How does an antibody grip a surface that is greasy in one patch and charged in the next? That is the problem posed by riboflavin synthase, the enzyme that completes the making of vitamin B2. Every structure and every outcome below is computed, not measured; no binding has been tested in the laboratory.

Target sequence: MFNGLIREIAKVQSYQNNTLSLKAKYCPNLGDSIAVNGACLSVTKLYEGGFEVELSRESRTHIVIENLKDKVHIEPALRYGDRIDGHLMQGHIDFIGTLEKIQKDENGVDFYISLPKEAMKFMAEKGSIGVDGVSLTINEILKNGIRLTIIPITFKETLFKDYQVGRKINIESDLLARYIYAQLQGKNKGLSWEEVERISYLY

Starting antibody, heavy-chain then light-chain variable domain: VH: QVQLQESGPGLVKPSETLSLTCAVSGYSDGIGYLWGWIRQPPGKGLEWIGSIYIIGIAFYNPSLKSRVTISVDTSKNQFSLKLSSVTAADTAVYYCAGLDQTTTENENWGQGTLVTVSS VL: QSVLTQPPSVSAAPGQKVTISCSGSSSDFRHGHFSWYQQLPGTAPKRLIYDNSKRPSGIPDRFSGSKSGTSATLGITGLQTGDEADYYCGTSDDKMHLVFGGGTKLEIK

Modelled complex:
């Protein structure tokens, strides 16, 4: 599980044979779970000043491989007793979005991200979303995507300051939205709309 | 103030399934709450059994994982423990507990319930 | 799976100071958040320390916690007869798996 607050921007040393080698100040243990651009990967080797993670066949089919160069977001998995400041994330990327427009103003930076049609049912205004491992709030639902407003501190402290239009992005839809969607489809005994609103508001 | 109360049979026969429920009161429904089961054999230490988030994501002690299921019933504000194929080694006081991970300061425990595995 | 080692017992006189140690591997201690629990006879555990050194509201400042190297330590000053209990350390790995130490019985003599 992850919080969607990156710990560090790590440098990519190499990506070869489905193995990602990273230079980072964070020192994990062997077998630790690290979210890399929001994808949960396991540490397979340690170096001084860095570590390796291995990408499974399943991981390679769900994440943006072309972004595993230069720099990546990393976040260690939550432990019991860690504070949740973002939202709960699994590090399971379920969609790939594309950055279509960047609009800077005095209150922050707007990202316009196009999404597959299948992703749109999990999107809600004021809902949460994982964007390359960063927890963000959805500001507007568009026909084939979303608009996010990124506050200045988040823009500066993440790779978002370096993003360009056309970038493919790892998207994790909100677990709460997926749970609520499954309940509303009548697959389980459902929450009422009042219960959904209460849970979402507390989130 | 969050309050937790364990309930269930105090006696279970060997090879059967131990089933307990934890009733939760005095809290807001929050996705960041982590709910857990811990047991303590008589005269022995604490052993974590497993934990669950309200949305159904669970974590289990690897030594028990093949026999353990934890689930949530949000309509009743309850979460439950099932431990299959019990033996005398499963005789213990069973506690439920909860942590509010939005603050990390608030951790609450039930009073515990003794479950004896005996023929 | 992690193992946390505590001494089986410690003893001290009322008014004195005692420390209880909790040791494990360096991998457990690098990133782990350690908690300490008091269990009075016949009662549920009560958390005294979280996040290595923080006290929940209502816990007196004579209870303290620290983490250094491969050891976590609970300190108790101004010992009272009501402090006679079992004490457990606990931590988590990055899979949300919790582990407790074997416990330390504090005797007040």

Each chain is numbered sequentially from its first residue. On the target, Leu88, Leu175 and Met1 offer greasy contact, Tyr26 and Tyr80 offer aromatic rings, and charge comes from Arg7, Arg79, Arg83, Asp32 and Asp82. In the starting model the heavy chain covers much of the greasy part, while the light chain lies along the target's loops at 25–33 and 77–82.

## Trial 1: light-chain CDR-L3, positions 92 and 93

What happens with light-chain p.Ser92Arg + p.Asp93Tyr? Ser92 packs against target Arg79 and Tyr80, its backbone hydrogen-bonds to Arg79, and its side chain hydrogen-bonds to the backbone of Tyr80. Asp93 only grazes Leu78 and Arg79.

Prediction: the variant scores far below the starting design. The model finds no reliable placement for either new side chain. A likely reason is that a long, positive arginine suits a small space beside target Arg79 poorly, though the two replacements are not separated.

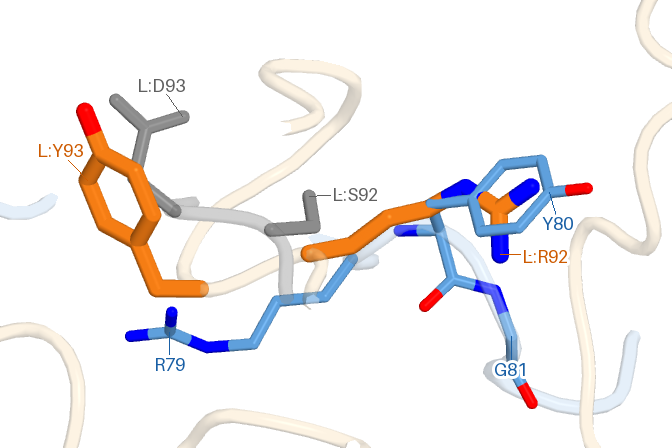
Light-chain p.Ser92Arg + p.Asp93Tyr near target Arg79, Tyr80 and Gly81, laid onto the earlier pose, with old side chains gray, new ones orange and target residues blue. Here and below, any dashes link polar atoms that lie close in one sampled model; a bond that most other predictions lack is treated as absent in the text.

## Trial 2: heavy-chain CDR-H1 and CDR-H2

Can two arginines serve at the heavy chain's edge, as p.Asp29Arg + p.Tyr53Arg? Asp29 is only marginally in touch with target Leu202, while Tyr53 packs against Leu88.

Prediction: far below the best design so far, which is still the starting one. Neither arginine settles into a trustworthy position. Replacing an aromatic ring with a charge beside greasy Leu88 probably costs something, but the share owed to position 29 is unknown.

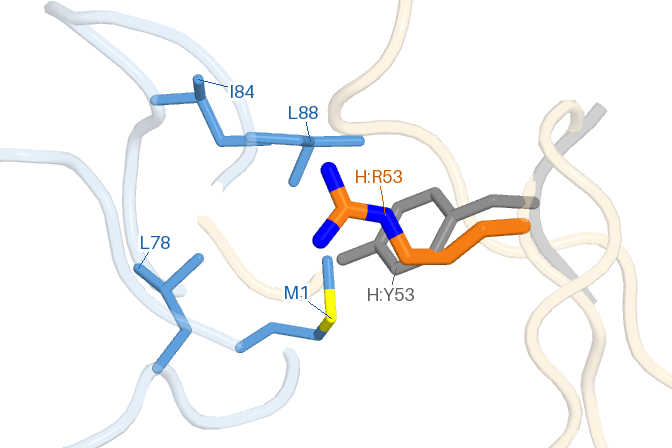
Heavy-chain p.Tyr53Arg near target Met1, Leu78, Ile84 and Leu88, laid onto the earlier pose.

## Trial 3: light-chain CDR-L3, position 98

Would a larger aromatic side chain suit the spot facing Tyr80? The replacement is light-chain p.Leu98Trp; Leu98 packs against target Tyr80.

Prediction: this variant, too, scores far below. Trp98 still packs against Tyr80, but contacts fall away elsewhere: heavy-chain Phe59 with Met1, the Ser92 backbone with Arg79, and light-chain Asp94 with the backbone of Ser33. Tryptophan's bulk may be disturbing its surroundings.

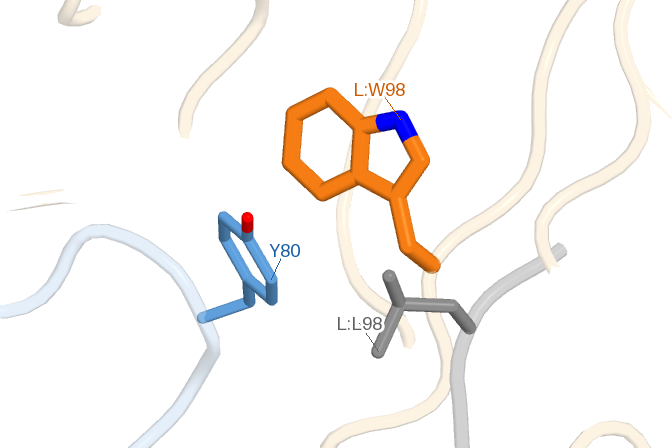
Light-chain p.Leu98Trp beside target Tyr80.

## Trial 4: heavy-chain CDR-H1 and light-chain CDR-L1

What do heavy-chain p.Gly32Asn and light-chain p.His31Tyr do together? Gly32 scarcely reaches target Ile84. His31 packs against Tyr26 and hydrogen-bonds to it and to the backbone of Cys27.

Prediction: the pair scores above the starting design and becomes the best design so far, so both replacements are carried forward. Asn32 now packs against Ile84. Tyr31 packs against Arg7, Tyr26 and Arg79 and keeps the bond to the Cys27 backbone. Its larger aromatic face plausibly helps, though the gain cannot yet be divided between the two.

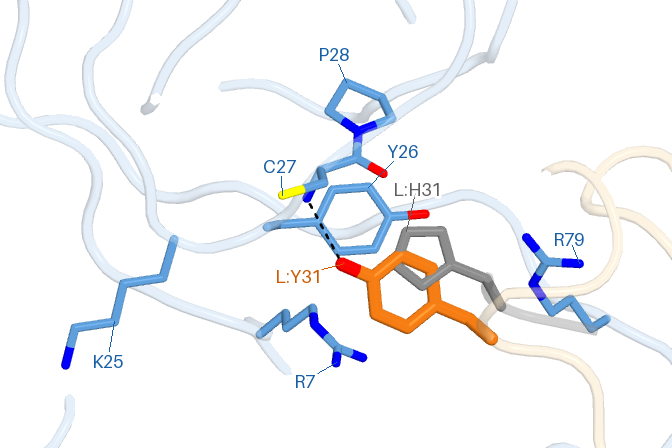
Light-chain p.His31Tyr among target Arg7, Lys25, Tyr26, Cys27, Pro28 and Arg79.

## Trial 5: heavy-chain CDR-H2 and light-chain CDR-L3

How does the new best design respond to heavy-chain p.Ile55Thr with light-chain p.Ser92Lys? Ile55 packs against target Leu88 and Leu175; Ser92 packs against Tyr80 and its side chain hydrogen-bonds to that residue's backbone.

Prediction: far below. Neither new residue has a dependable modelled position. Threonine is more polar than isoleucine beside two leucines, and lysine brings a long positive chain near Arg79; either could contribute, and the trial cannot say which does.

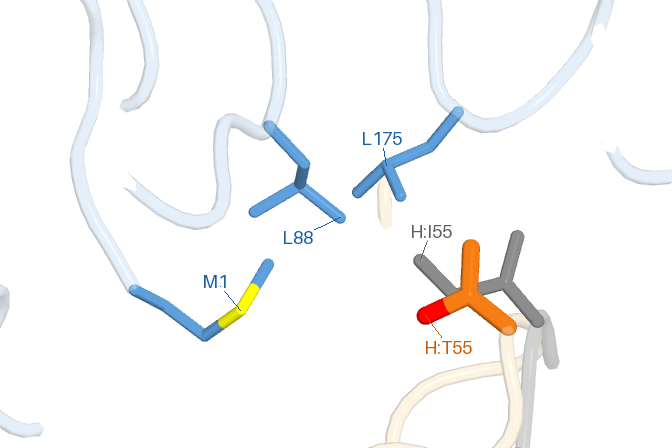
Heavy-chain p.Ile55Thr near target Met1, Leu88 and Leu175, laid onto the earlier pose.

## Trial 6: light-chain CDR-L1, position 33

Is a polar side chain needed opposite Asp82? The replacement is light-chain p.His33Pro. His33 packs against target Gly81 and Asp82 and hydrogen-bonds to Asp82.

Prediction: the variant scores above the best design so far and takes its place, so Pro33 joins Asn32 and Tyr31. Pro33 packs only against Gly81; the bond to Asp82 is gone, as is heavy-chain Thr104's packing on Gly81. The contacts therefore do not explain the gain. Proline's rigidity may steady the loop, but that is a guess.

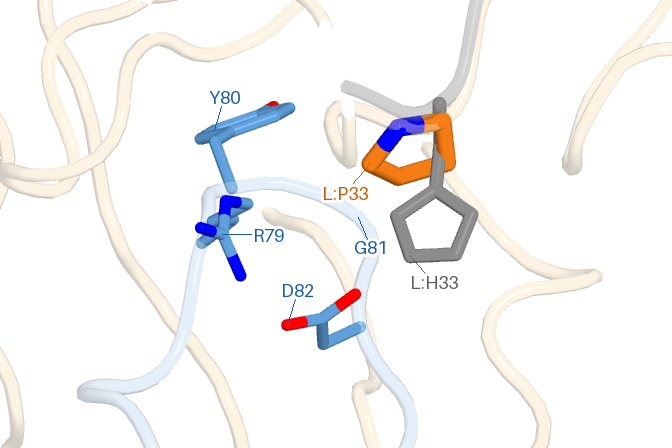
Light-chain p.His33Pro near target Arg79, Tyr80, Gly81 and Asp82.

## Trial 7: heavy-chain CDR-H2 and light-chain CDR-L1

What if proline enters the heavy chain and leaves the light chain, as heavy-chain p.Ile55Pro with light-chain p.Pro33Leu? Ile55 packs against target Leu175, and Pro33 against Gly81.

Prediction: below the best design so far. Pro55 packs against Tyr179 instead of Leu175, and Leu33 merely skims Gly81 and Asp82. Weaker greasy contact at Leu175 is a reasonable suspect, but the two changes are not disentangled.

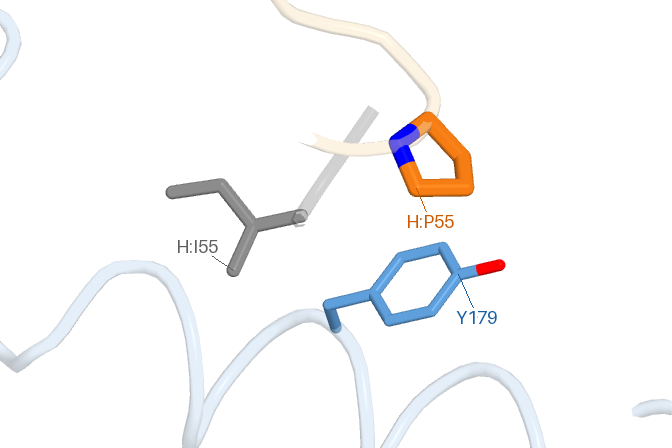
Heavy-chain p.Ile55Pro near target Tyr179, with the old binder laid onto the new pose.

## Trial 8: light-chain CDR-L1, position 30

Can a shorter, neutral side chain replace an arginine here? In light-chain p.Arg30Asn, the departing Arg30 hydrogen-bonds to the backbone of target Cys27.

Prediction: the score drops far below. Asn30 does find partners, hydrogen-bonding to Asp32 and Arg79, with its backbone also bonding to Arg79. Yet light-chain Ser27 and Asp28 lose their hydrogen bonds to Asn29. Asparagine probably lacks the length to keep arginine's contact with Cys27, and the local gains do not make up for the losses.

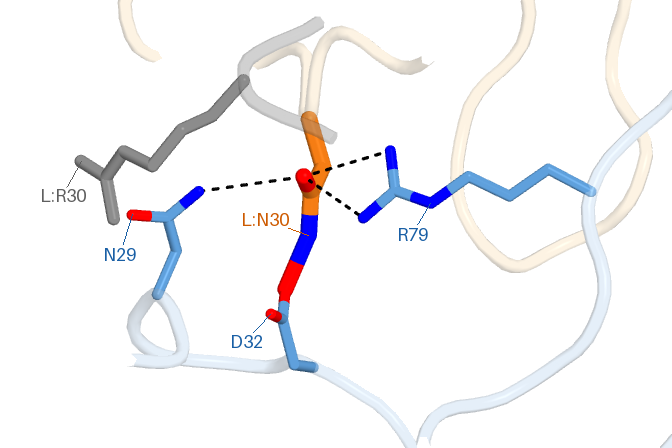
Light-chain p.Arg30Asn near target Asn29, Asp32 and Arg79, with the old binder laid onto the new pose.

## Trial 9: heavy-chain CDR-H1, position 29

Does the negative charge at the heavy chain's rim matter? Heavy-chain p.Asp29Ser removes it; Asp29 lightly touches target Leu202 and Tyr203.

Prediction: about level with the best design so far, which is kept. Ser29 is just as peripheral, brushing Arg198, Tyr201 and Leu202. With so little contact before or after, the charge seems to carry little weight.

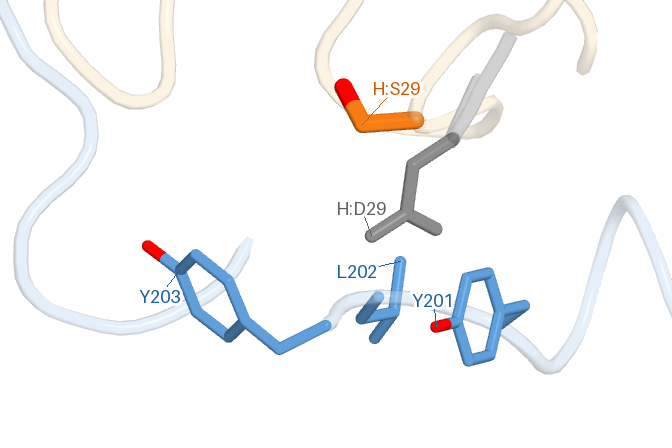
Heavy-chain p.Asp29Ser near target Tyr201, Leu202 and Tyr203.

## Trial 10: light-chain CDR-L1, position 31

Is it enough for residue 31 to be greasy, or must it be aromatic? Light-chain p.Tyr31Leu tests this alone. Tyr31 packs against target Arg7, Tyr26 and Arg79 and hydrogen-bonds to the backbone of Cys27.

Prediction: below. Leu31 keeps only a backbone hydrogen bond to Arg79. Arg30 now packs against Tyr26 and heavy-chain Thr104 against Gly81, but Ser27 and Asp28 again lose Asn29. Leucine offers neither an aromatic ring nor a polar group, which likely accounts for much of the loss.

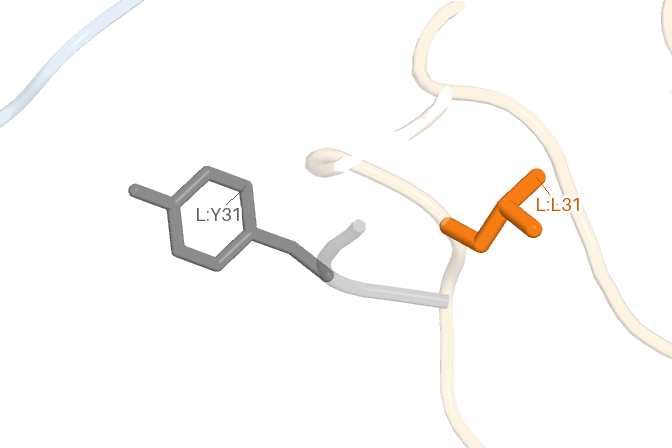
Light-chain p.Tyr31Leu, with the old binder laid onto the new pose and no target residue close enough to be drawn.

## Trial 11: heavy-chain CDR-H1, position 28

What does an added negative charge do in heavy-chain p.Ser28Asp? Ser28 sits at the fringe, just within reach of target Leu202.

Prediction: no real change in score, and the best design so far stays. Asp28 has no lasting contact with the target, so the charge probably has little nearby to act on.

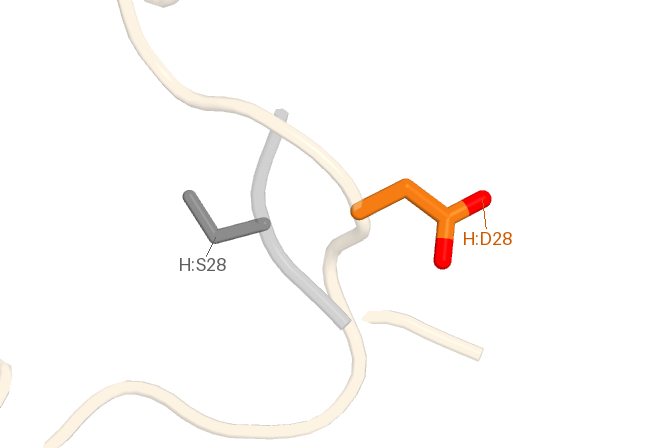
Heavy-chain p.Ser28Asp, with no target residue close enough to be drawn.

## Trial 12: heavy-chain CDR-H2 and light-chain CDR-L3

How do heavy-chain p.Tyr53Arg and light-chain p.Leu98Phe fare as a pair? Tyr53 packs against target Leu88, and Leu98 against Tyr80.

Prediction: far below. The model cannot place either side chain with confidence. Charge beside Leu88 and extra bulk beside Tyr80 are both plausible causes, and nothing here divides the blame.

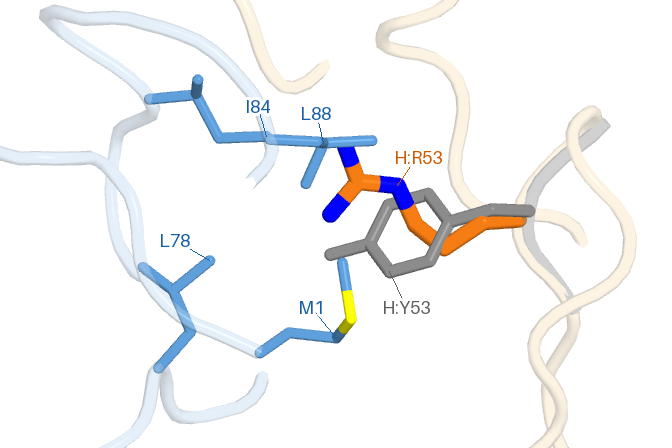
Heavy-chain p.Tyr53Arg near target Met1, Leu78, Ile84 and Leu88, laid onto the earlier pose.

## Trial 13: heavy-chain CDR-H1, position 30

Can a side chain be added where there is none, through heavy-chain p.Gly30Thr? Gly30 makes no stable contact with the target.

Prediction: roughly equal to the best design so far, which is retained. Thr30 comes only slightly within range of Leu202, and light-chain Asp94 loses a hydrogen bond to Asn29. The position looks too remote for a small side chain to matter much.

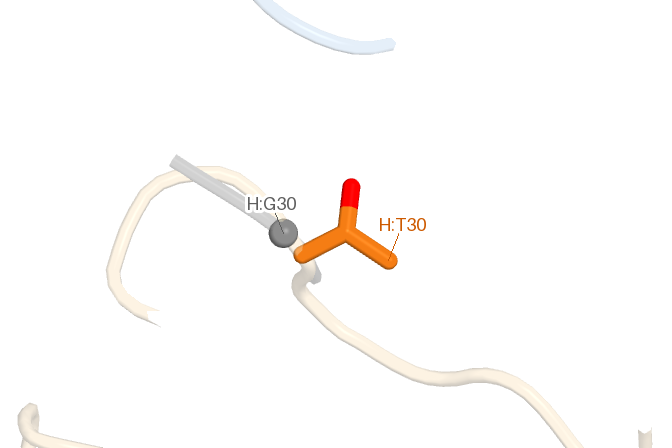
Heavy-chain p.Gly30Thr, with no target residue close enough to be drawn.

## Trial 14: heavy-chain CDR-H3, position 107

Does the partner of Tyr80 need its charge? Heavy-chain p.Glu107Gln takes it away; Glu107 hydrogen-bonds to target Tyr80.

Prediction: the two are practically tied, and Glu107 stays. Gln107 also hydrogen-bonds to Tyr80, which suggests that polarity matters here more than negative charge.

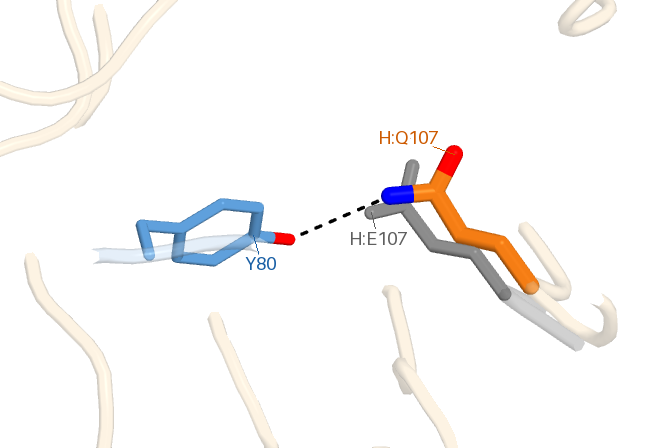
Heavy-chain p.Glu107Gln beside target Tyr80.

## Trial 15: light-chain CDR-L1 and CDR-L3

Would regaining a bond to Asp82 help? Light-chain p.Pro33Tyr + p.Leu98Ile replaces Pro33, which packs against target Gly81, and Leu98, which packs against Tyr80.

Prediction: below. Tyr33 packs against Gly81 and Asp82 and hydrogen-bonds to Asp82, Ile98 still packs against Tyr80, and heavy-chain Thr104 regains Gly81. Only the Ser27 backbone bond to Asn29 disappears. These contacts do not account for the poorer score, nor show which replacement is responsible.

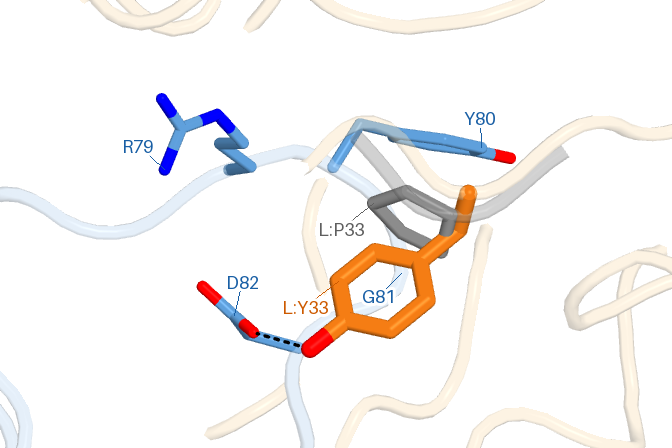
Light-chain p.Pro33Tyr near target Arg79, Tyr80, Gly81 and Asp82.

## Trial 16: light-chain CDR-L3, position 92

How much does one small hydroxyl group contribute? Light-chain p.Ser92Ala removes it. Ser92 packs against target Arg79 and Tyr80, and its side chain hydrogen-bonds to the backbone of Tyr80.

Prediction: below the best design so far. Ala92 packs against the same two residues but cannot form the side-chain hydrogen bond, the likeliest reason for the loss.

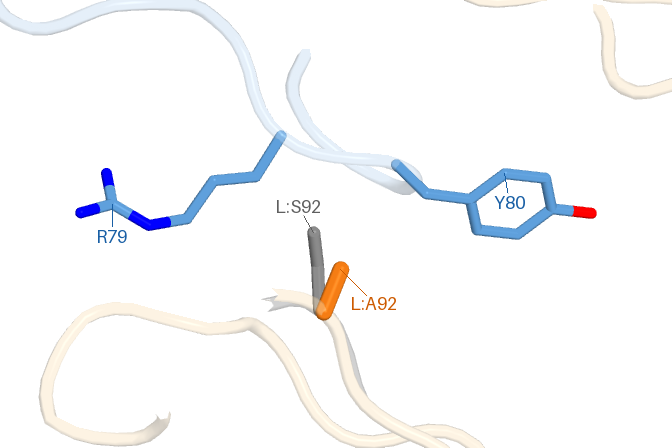
Light-chain p.Ser92Ala near target Arg79 and Tyr80.

## Trial 17: heavy-chain CDR-H3 and light-chain CDR-L1

What follows from heavy-chain p.Leu99Asn with light-chain p.Gly32Leu? Leu99 packs against target Tyr80, and Gly32 comes only faintly near Arg79.

Prediction: far below. Neither replacement gets a clear modelled position. Polar asparagine is a poorer match than leucine for the Tyr80 ring, while leucine adds bulk where glycine had none; the trial does not separate them.

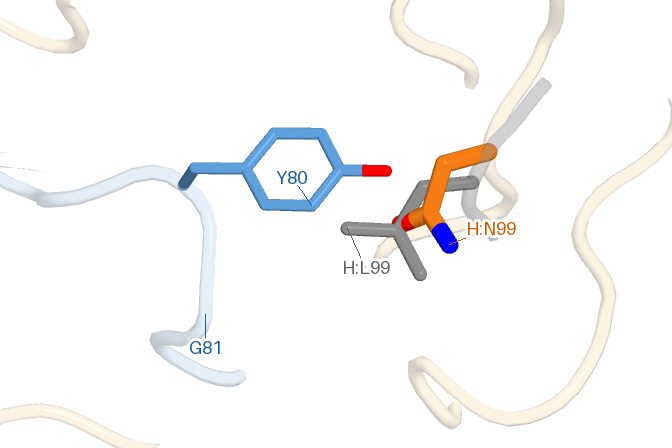
Heavy-chain p.Leu99Asn near target Tyr80 and Gly81.

## What this target wants from a binder

The best design overall is the one reached in Trial 6, carrying heavy-chain p.Gly32Asn with light-chain p.His31Tyr + p.His33Pro. It is predicted to score far above the starting design.

Final design: VH: QVQLQESGPGLVKPSETLSLTCAVSGYSDGINYLWGWIRQPPGKGLEWIGSIYIIGIAFYNPSLKSRVTISVDTSKNQFSLKLSSVTAADTAVYYCAGLDQTTTENENWGQGTLVTVSS VL: QSVLTQPPSVSAAPGQKVTISCSGSSSDFRYGPFSWYQQLPGTAPKRLIYDNSKRPSGIPDRFSGSKSGTSATLGITGLQTGDEADYYCGTSDDKMHLVFGGGTKLEIK

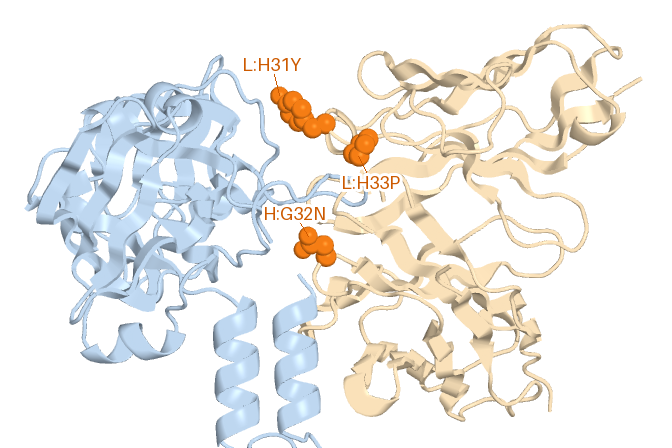
The whole final complex, target pale blue and binder pale orange, with the side chains that differ from the start as orange spheres.

For the heavy chain, the predictions favor greasy or aromatic side chains over the greasy patch: Tyr53 on Leu88, Ile55 on Leu175, and Ile57 and Phe59 on Met1. Arginine at 53 and threonine or proline at 55 appear only in losing pairs, so the warning against them is reasonable but unproven. Leu99, on Tyr80, carries the same doubt. Position 107 needs a polar partner for Tyr80, charged or not. Positions 28, 29 and 30 tolerate the small changes tried alone.

For the light chain, the clearest lessons come from single replacements. Keep arginine at 30, the aromatic tyrosine rather than leucine at 31, and serine at 92, where even alanine costs something. Proline at 33 is favored over histidine, for reasons the contacts leave open. Leucine at 98 is favored over tryptophan; phenylalanine and isoleucine were tried only in company. Lys95, never varied, forms a modelled salt bridge with Asp32.

Above all, the predictions advise against long positive chains near Arg79, bulk against Tyr80, and trusting a new hydrogen bond by itself: asparagine at 30 gains several and still scores far below.